# Mutating a nanobody against a Burkholderiaceae DUF59 protein

The starting design is a 116-residue nanobody (VHH) modelled against a DUF59 domain-containing protein from Burkholderiaceae. All structures here are computed, as is every verdict on whether a mutation helps, harms or maintains binding.

Target sequence: MSVSTEQVQQALKGVKDPNTQIDFVSSKSVRNLKVNEGDISLDIVLGYPAKSQIDLIRQLVVSTIRELPGVKNVSVAITTDIVAHAVQRGVKLLDFELTKSI

Starting nanobody: QVQLVESGGGLVQPGGRLRLSCAASGFTGSFILMQWYRQSPGTERELVAAILTKDGLTDYGDSVKGRFTISRDNAKTTVYLEMNSLKPEDTATYYCSAYAGFKMYWGRGTQVTVSS

This is the structural model for those sequences.
């Protein structure tokens, strides 16, 4: 039985970033989510100057996804984009920005 | 059913020490993430410390780095916060939080007051 994109998205809505108190889906941090027969890859784009937090965030996301049945491999890449992320939060939340692809 | 209960708060002088504990009940597994947050009246809740229970990776709020240490027991159902060199600015209600099974759990908080 294969894990679905919807299951991964729902799982990630259940975990909040310790630093922002916002789950990774609601914060628009999840990018390029791909699910193929239990192989899962995604990017997490953080809107703050993360350095020491990156390893904890990566492992938190991996551990959350691995709680789902049927997961084989999980690949999570963490990046930061302070300027674009800050503008998106300030403007696009008021602008009702649609979730692009998840 | 799952309850997180904080203890160890109190009144302490500047420069003093406290150790907070948070014990879980009603949970039959291990948490993935355990955390301490704090909030003073009129402010937003802020991260104090977080620990991933499996590999022990930690994260700290900038204002407490080097003074506070988060740890957990071997069963990964109790989280601790060792608080050293306490300042009046550390006065707050301290909340325990834990994550597992796609849910976040919160304690009711314990008061820490640092005053001369």

Numbering runs sequentially along each chain, without an antibody scheme. The nanobody's CDRs lie along the target helix spanning Gln53 to Glu67, with CDR2 near its beginning and CDR1 and CDR3 farther along. CDR3 also reaches target Ala11 and Gly14 on another helix, while framework residues Tyr37 and Leu47 meet the target loop around Pro18.

Each mutation is made in the nanobody, starting from the best design so far, the current lead.

## 1. Tyr99Trp

Tyr99Trp in CDR3 is predicted to be severely damaging. The tyrosine rests against target Gly14, Val15, Leu60 and Thr64 and hydrogen-bonds to Thr64. With tryptophan, no reliable pose emerges, possibly because the larger ring fits poorly and lacks the hydroxyl.

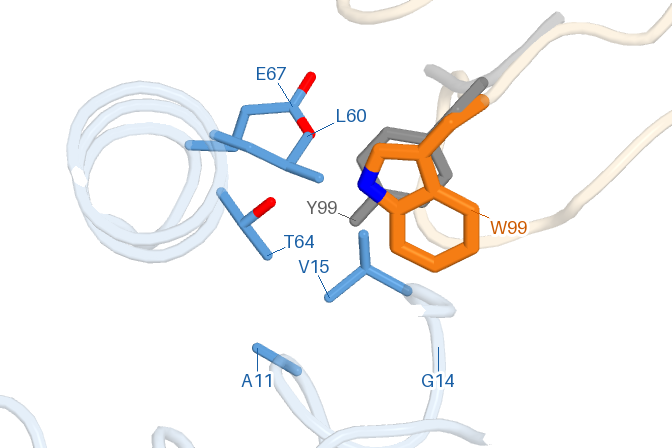
Tyr99Trp overlaid on the earlier pose near Gly14, Val15, Leu60 and Thr64, with the old side chain gray, the new one orange and target residues blue. Only one of the repeated predictions is pictured each time, with dashes for its possible hydrogen bonds; the text goes by what most predictions agree on, which may be fewer bonds.

## 2. Ala100Val and Phe102Asp

Together, Ala100Val and Phe102Asp in CDR3 rank far worse. Ala100 only grazes target Glu67, whereas Phe102 nestles among Ala11, Thr64, Glu67 and Leu68. The variant cannot be placed with confidence. Swapping a ring for a negative charge beside Glu67 is a plausible cause, but the valine may contribute too.

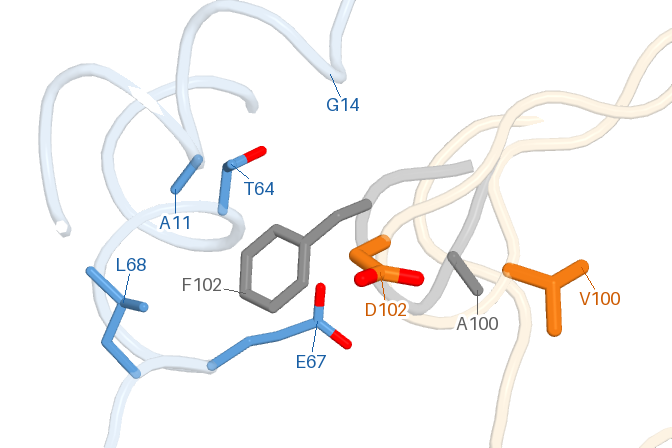
Ala100Val and Phe102Asp overlaid on the earlier pose near target Ala11, Thr64, Glu67 and Leu68.

## 3. Ala50Met and Asp59Thr

The predicted effect of Ala50Met with Asp59Thr, both in CDR2, is strongly negative. Methionine keeps alanine's contact with target Pro18 and adds Leu56. Threonine also touches both, and hydrogen-bonds to Gln53 where aspartate bonded to Asn19. However, nanobody Tyr37 loses its hydrogen bond to the Pro18 backbone and Phe102 leaves Thr64, suggesting that the local gains disturb the wider fit.

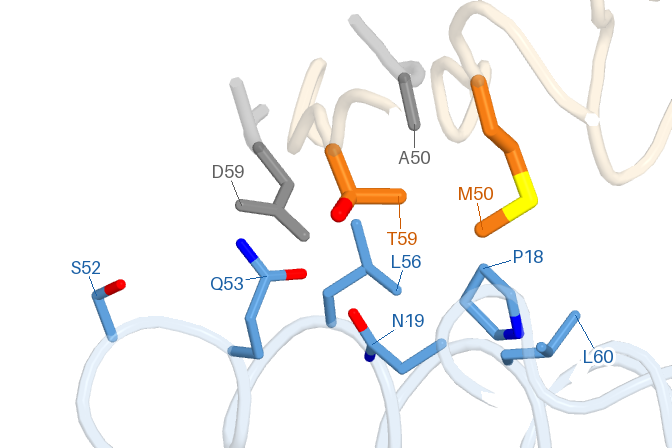
Ala50Met and Asp59Thr with target Pro18, Asn19, Gln53 and Leu56.

## 4. Leu52Tyr

Leu52Tyr in CDR2 ranks much worse. Leucine lies against target Leu56, Gln59 and Leu60 on the helix face, and the variant has no dependable pose. A long, rigid ring may be too much for that space.

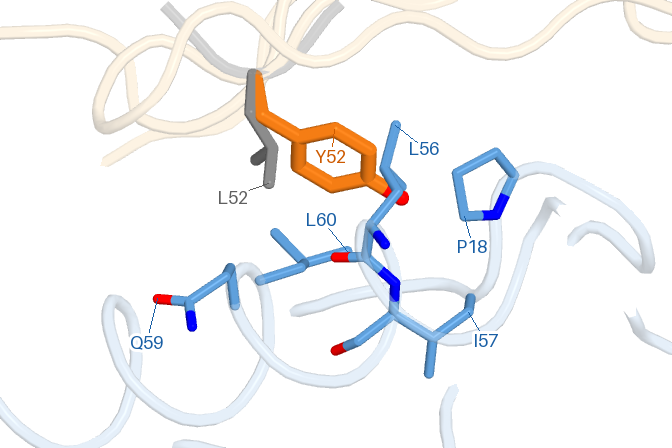
Leu52Tyr overlaid on the earlier pose beside target Leu56, Gln59 and Leu60.

## 5. Tyr99Ile and Phe102Asn

Combining Tyr99Ile and Phe102Asn is predicted to be highly damaging. Both CDR3 rings, which cover the target from Ala11 and Val15 across to Thr64 and Leu68, are removed, and the placement becomes uncertain. Lost aromatic packing is a reasonable explanation, though the blame cannot be divided between the mutations.

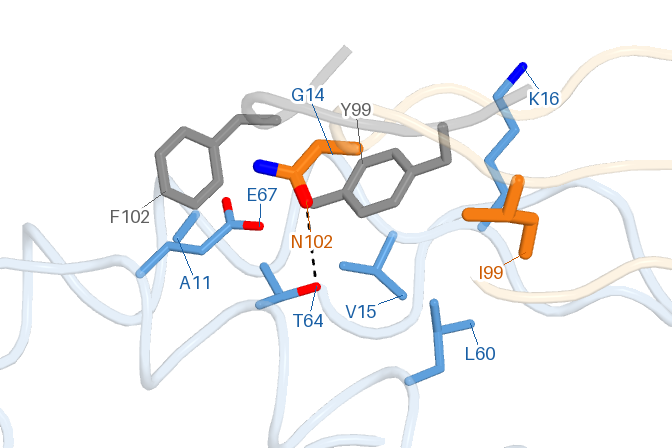
Tyr99Ile and Phe102Asn with target Ala11, Val15, Leu60, Thr64 and Glu67.

## 6. Leu33Met

Leu33Met in CDR1 is predicted to be advantageous and becomes the current lead. Leucine touches target Leu60, while methionine reaches both Leu60 and Pro18. Its longer, flexible side chain seems suited to bridging helix and loop. Elsewhere, nanobody Met104 picks up target Lys16.

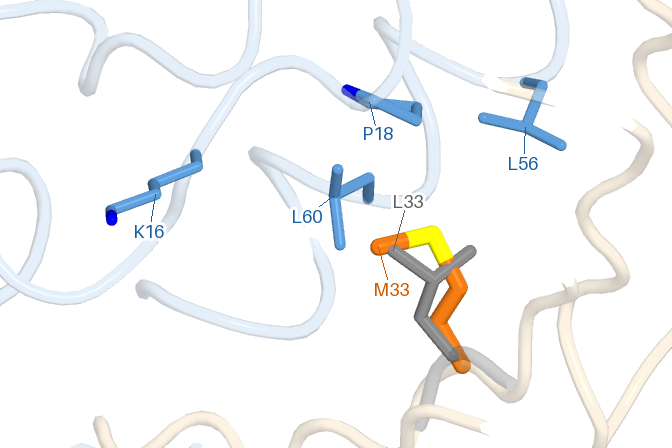
Leu33Met with target Lys16, Pro18, Leu56 and Leu60.

## 7. Leu57Arg

With Leu57Arg in CDR2, the design ranks far worse. Leucine covers target Asp55, Leu56 and Gln59. Arginine might seem a natural partner for that aspartate, but no trustworthy pose results, which suggests that nonpolar packing matters more here.

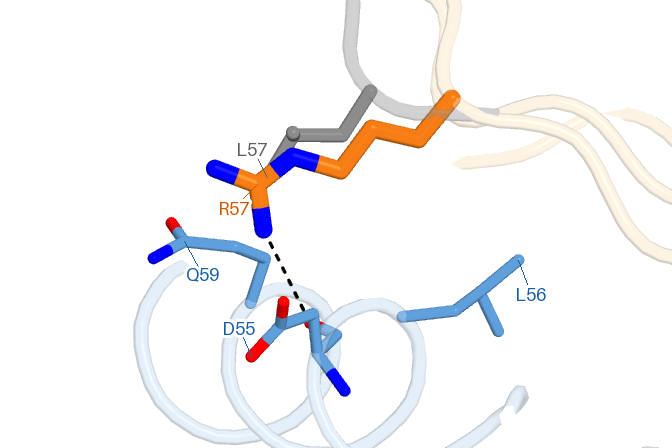
Leu57Arg beside target Asp55, Leu56 and Gln59.

## 8. Asp59Ser

Asp59Ser has a large negative predicted effect. Aspartate hydrogen-bonds to target Asn19 and leans on Gln53, while serine merely brushes Gln53 and Leu56. Nanobody Tyr37 gains a hydrogen bond to target Gln21, but Arg45 loses its backbone bond there and Leu57 slips off Leu56. Like the threonine tried earlier, serine may lack the reach or charge this position needs.

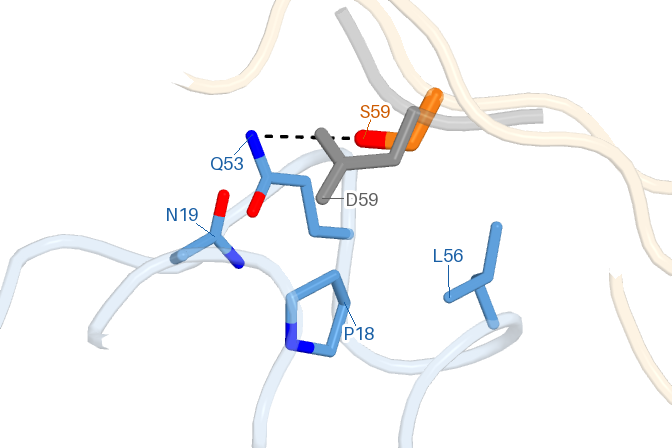
Asp59Ser with target Pro18, Asn19, Gln53 and Leu56.

## 9. Leu52Tyr with Met33 present

Leu52Tyr, now made in the Met33 lead, again ranks far worse. Leucine's packing on target Leu56, Gln59 and Leu60 gives way to an unresolved pose, so Met33 does not appear to make room for the ring.

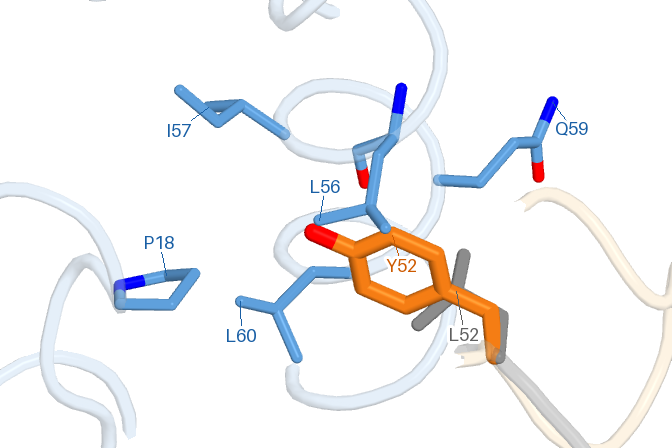
Leu52Tyr overlaid on the earlier pose near target Pro18, Leu56, Gln59 and Leu60.

## 10. Phe102Ser

Phe102Ser is predicted to be damaging. Serine gives up the ring's contacts with target Ala11, Thr64, Glu67 and Leu68 and only skims Gly14. Nanobody Tyr99 also stops packing against Thr64. This single mutation supports the idea that the patch needs a large nonpolar side chain.

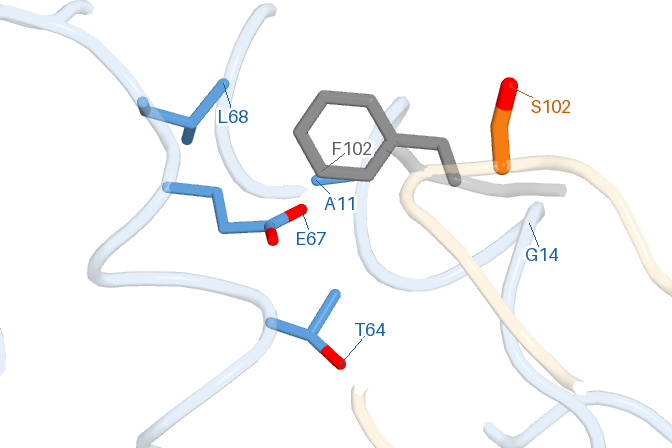
Phe102Ser with target Ala11, Gly14, Thr64, Glu67 and Leu68.

## 11. Leu52Val

For Leu52Val, the predicted effect is sharply negative. Valine keeps target Leu56 and Gln59 but misses Leu60, while nanobody Leu47 and Leu57 lose Asn19 and Leu56, respectively. Since larger tyrosine also fares badly, the site seems to select for leucine's size and shape.

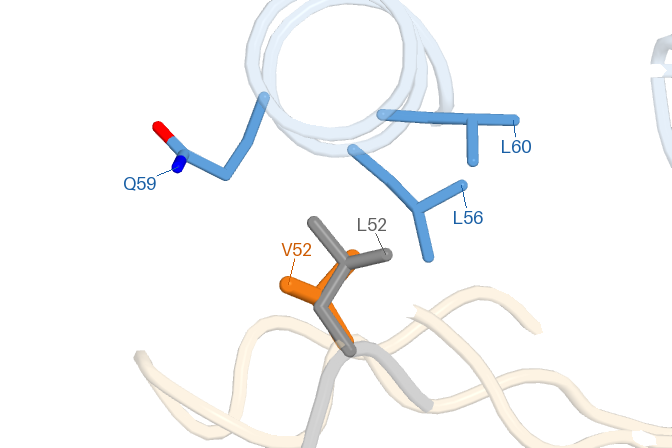
Leu52Val against target Leu56, Gln59 and Leu60.

## 12. Asp55Asn and Thr58Ala

Asp55Asn with Thr58Ala in CDR2 ranks better, and both join the current lead. Nanobody Asp55 hardly meets target Gln59, whereas asparagine hydrogen-bonds to it, plausibly because an amide can both donate and accept. Position 58 stays marginal, with threonine brushing target Ser52 and Leu56 and alanine only Leu56.

Nanobody Asp59 switches its hydrogen bond from target Asn19 to Ser52, while Tyr99 loses Gly14 and Met104 loses Lys16. Neither mutation is tested alone, so the credit belongs to the pair.

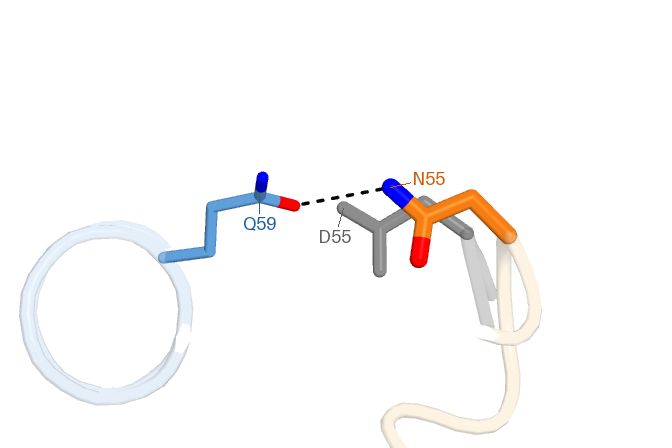
Asp55Asn beside target Gln59.

## 13. Met33Leu

The reversion Met33Leu is predicted to be tolerated, ranking about level with the current lead, which keeps methionine. Leucine holds target Leu60 and exchanges Pro18 for Leu56. Nanobody Tyr99 regains Gly14, while Leu47 loses Asn19 and Asp59 loses Gln53. Methionine's earlier advantage evidently depends on the surrounding sequence.

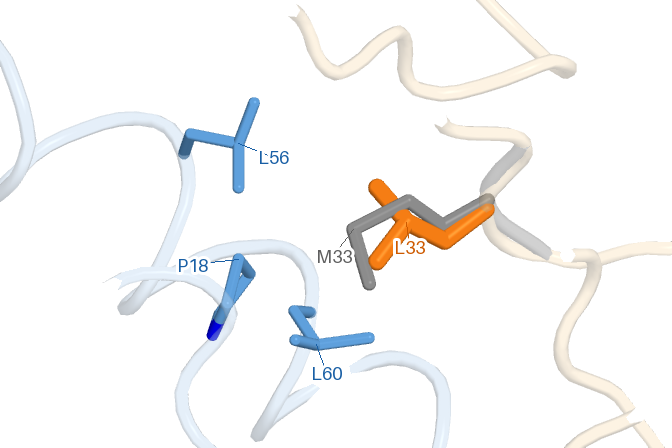
Met33Leu with target Pro18, Leu56 and Leu60.

## 14. Tyr99Asn

Tyr99Asn ranks much worse. Asparagine makes only faint contact with target Val15 and Leu60, losing tyrosine's packing and hydrogen bond at Thr64. Nanobody Gly101 also loses its backbone bond to Glu67, and new contacts from Met33, Asp59 and Met104 do not compensate. Taken with the tryptophan and isoleucine variants, this suggests a need for tyrosine's particular shape and polar tip.

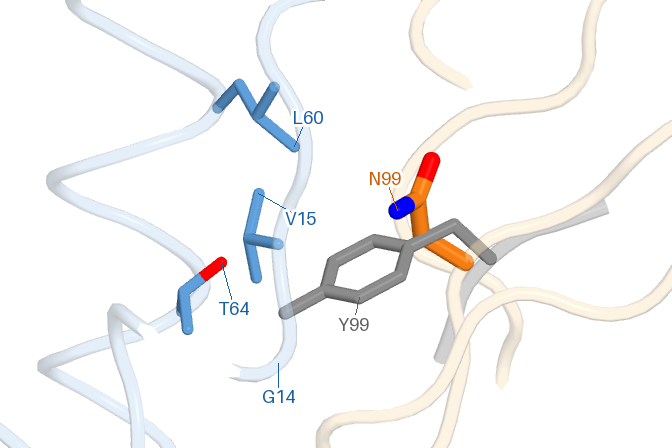
Tyr99Asn with target Gly14, Val15, Leu60 and Thr64.

## 15. Ile32His

Ile32His in CDR1 is predicted to be very damaging. Isoleucine sits against target Ser63 and Glu67, and the histidine variant finds no convincing pose. Although those neighbors are polar, a branched aliphatic side chain may fit them better than a flat polar ring.

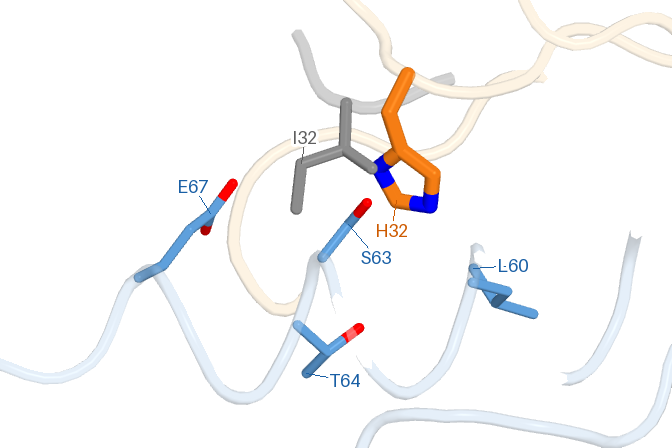
Ile32His near target Leu60, Ser63, Thr64 and Glu67.

## 16. Gly101Val

The predicted effect of Gly101Val in CDR3 is negative. Glycine's backbone hydrogen-bonds to target Glu67, which valine scarcely touches, and nanobody Tyr99 loses its packing on Thr64. A branched side chain may prevent the loop shape or close approach that glycine allows.

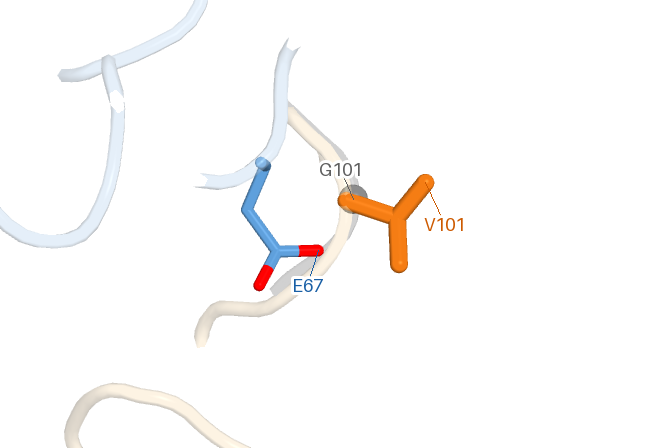
Gly101Val next to target Glu67.

## 17. Met104Ser

Met104Ser in CDR3 is predicted to be advantageous and enters the current lead. Neither residue makes lasting contact with the target here, although nanobody Tyr99 recovers Gly14. An indirect effect on the loop is possible, but the contacts do not really explain the gain.

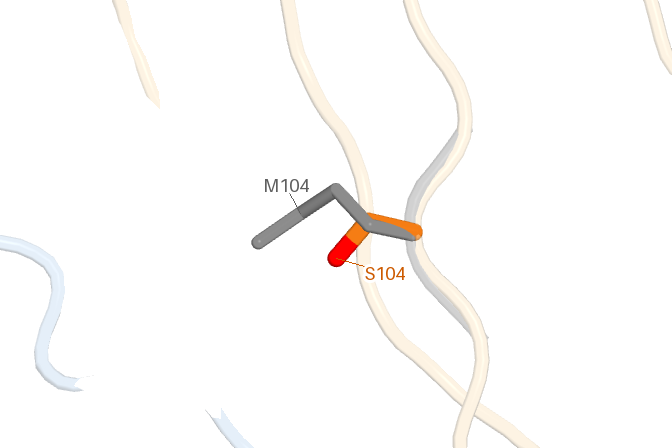
Met104Ser, with no target residue close enough to be drawn.

## What this target wants from a binder

The best design carries Leu33Met, Asp55Asn, Thr58Ala and Met104Ser. It ranks far better than the start, and its interface is predicted with confidence.

Final nanobody: QVQLVESGGGLVQPGGRLRLSCAASGFTGSFIMMQWYRQSPGTERELVAAILTKNGLADYGDSVKGRFTISRDNAKTTVYLEMNSLKPEDTATYYCSAYAGFKSYWGRGTQVTVSS

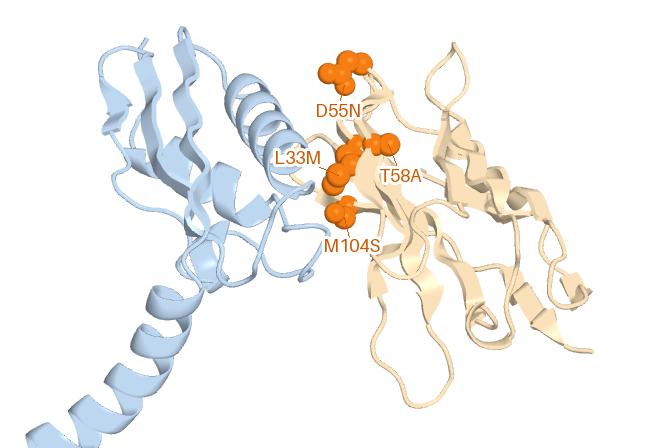
The final complex, with the target pale blue, the nanobody pale orange and side chains that differ from the start as orange spheres.

In CDR3, the predictions favor Tyr99 across target Val15, Leu60 and Thr64, phenylalanine at 102 against Ala11 and Leu68, and Gly101 between them, bonding to Glu67 through its backbone. Nearby, they prefer serine to methionine at 104.

Along the target helix, they favor closely fitting aliphatic side chains: Ile32, methionine or leucine at 33, Leu52 and Leu57. Polar contacts complete CDR2, with Asn55, introduced alongside Ala58, bonding to target Gln59 and Asp59 to target Ser52. Framework residues Tyr37, Arg45 and Leu47 meet the Pro18 loop and Lys65 bonds to Ser52, though none of these is tested by mutation.

The predictions argue against replacing either CDR3 ring, resizing Leu52, adding a branched side chain at 101, putting histidine at 32 or arginine at 57, or trading Asp59 for a small hydroxyl residue. The favored changes are modest ones that leave this core packing in place.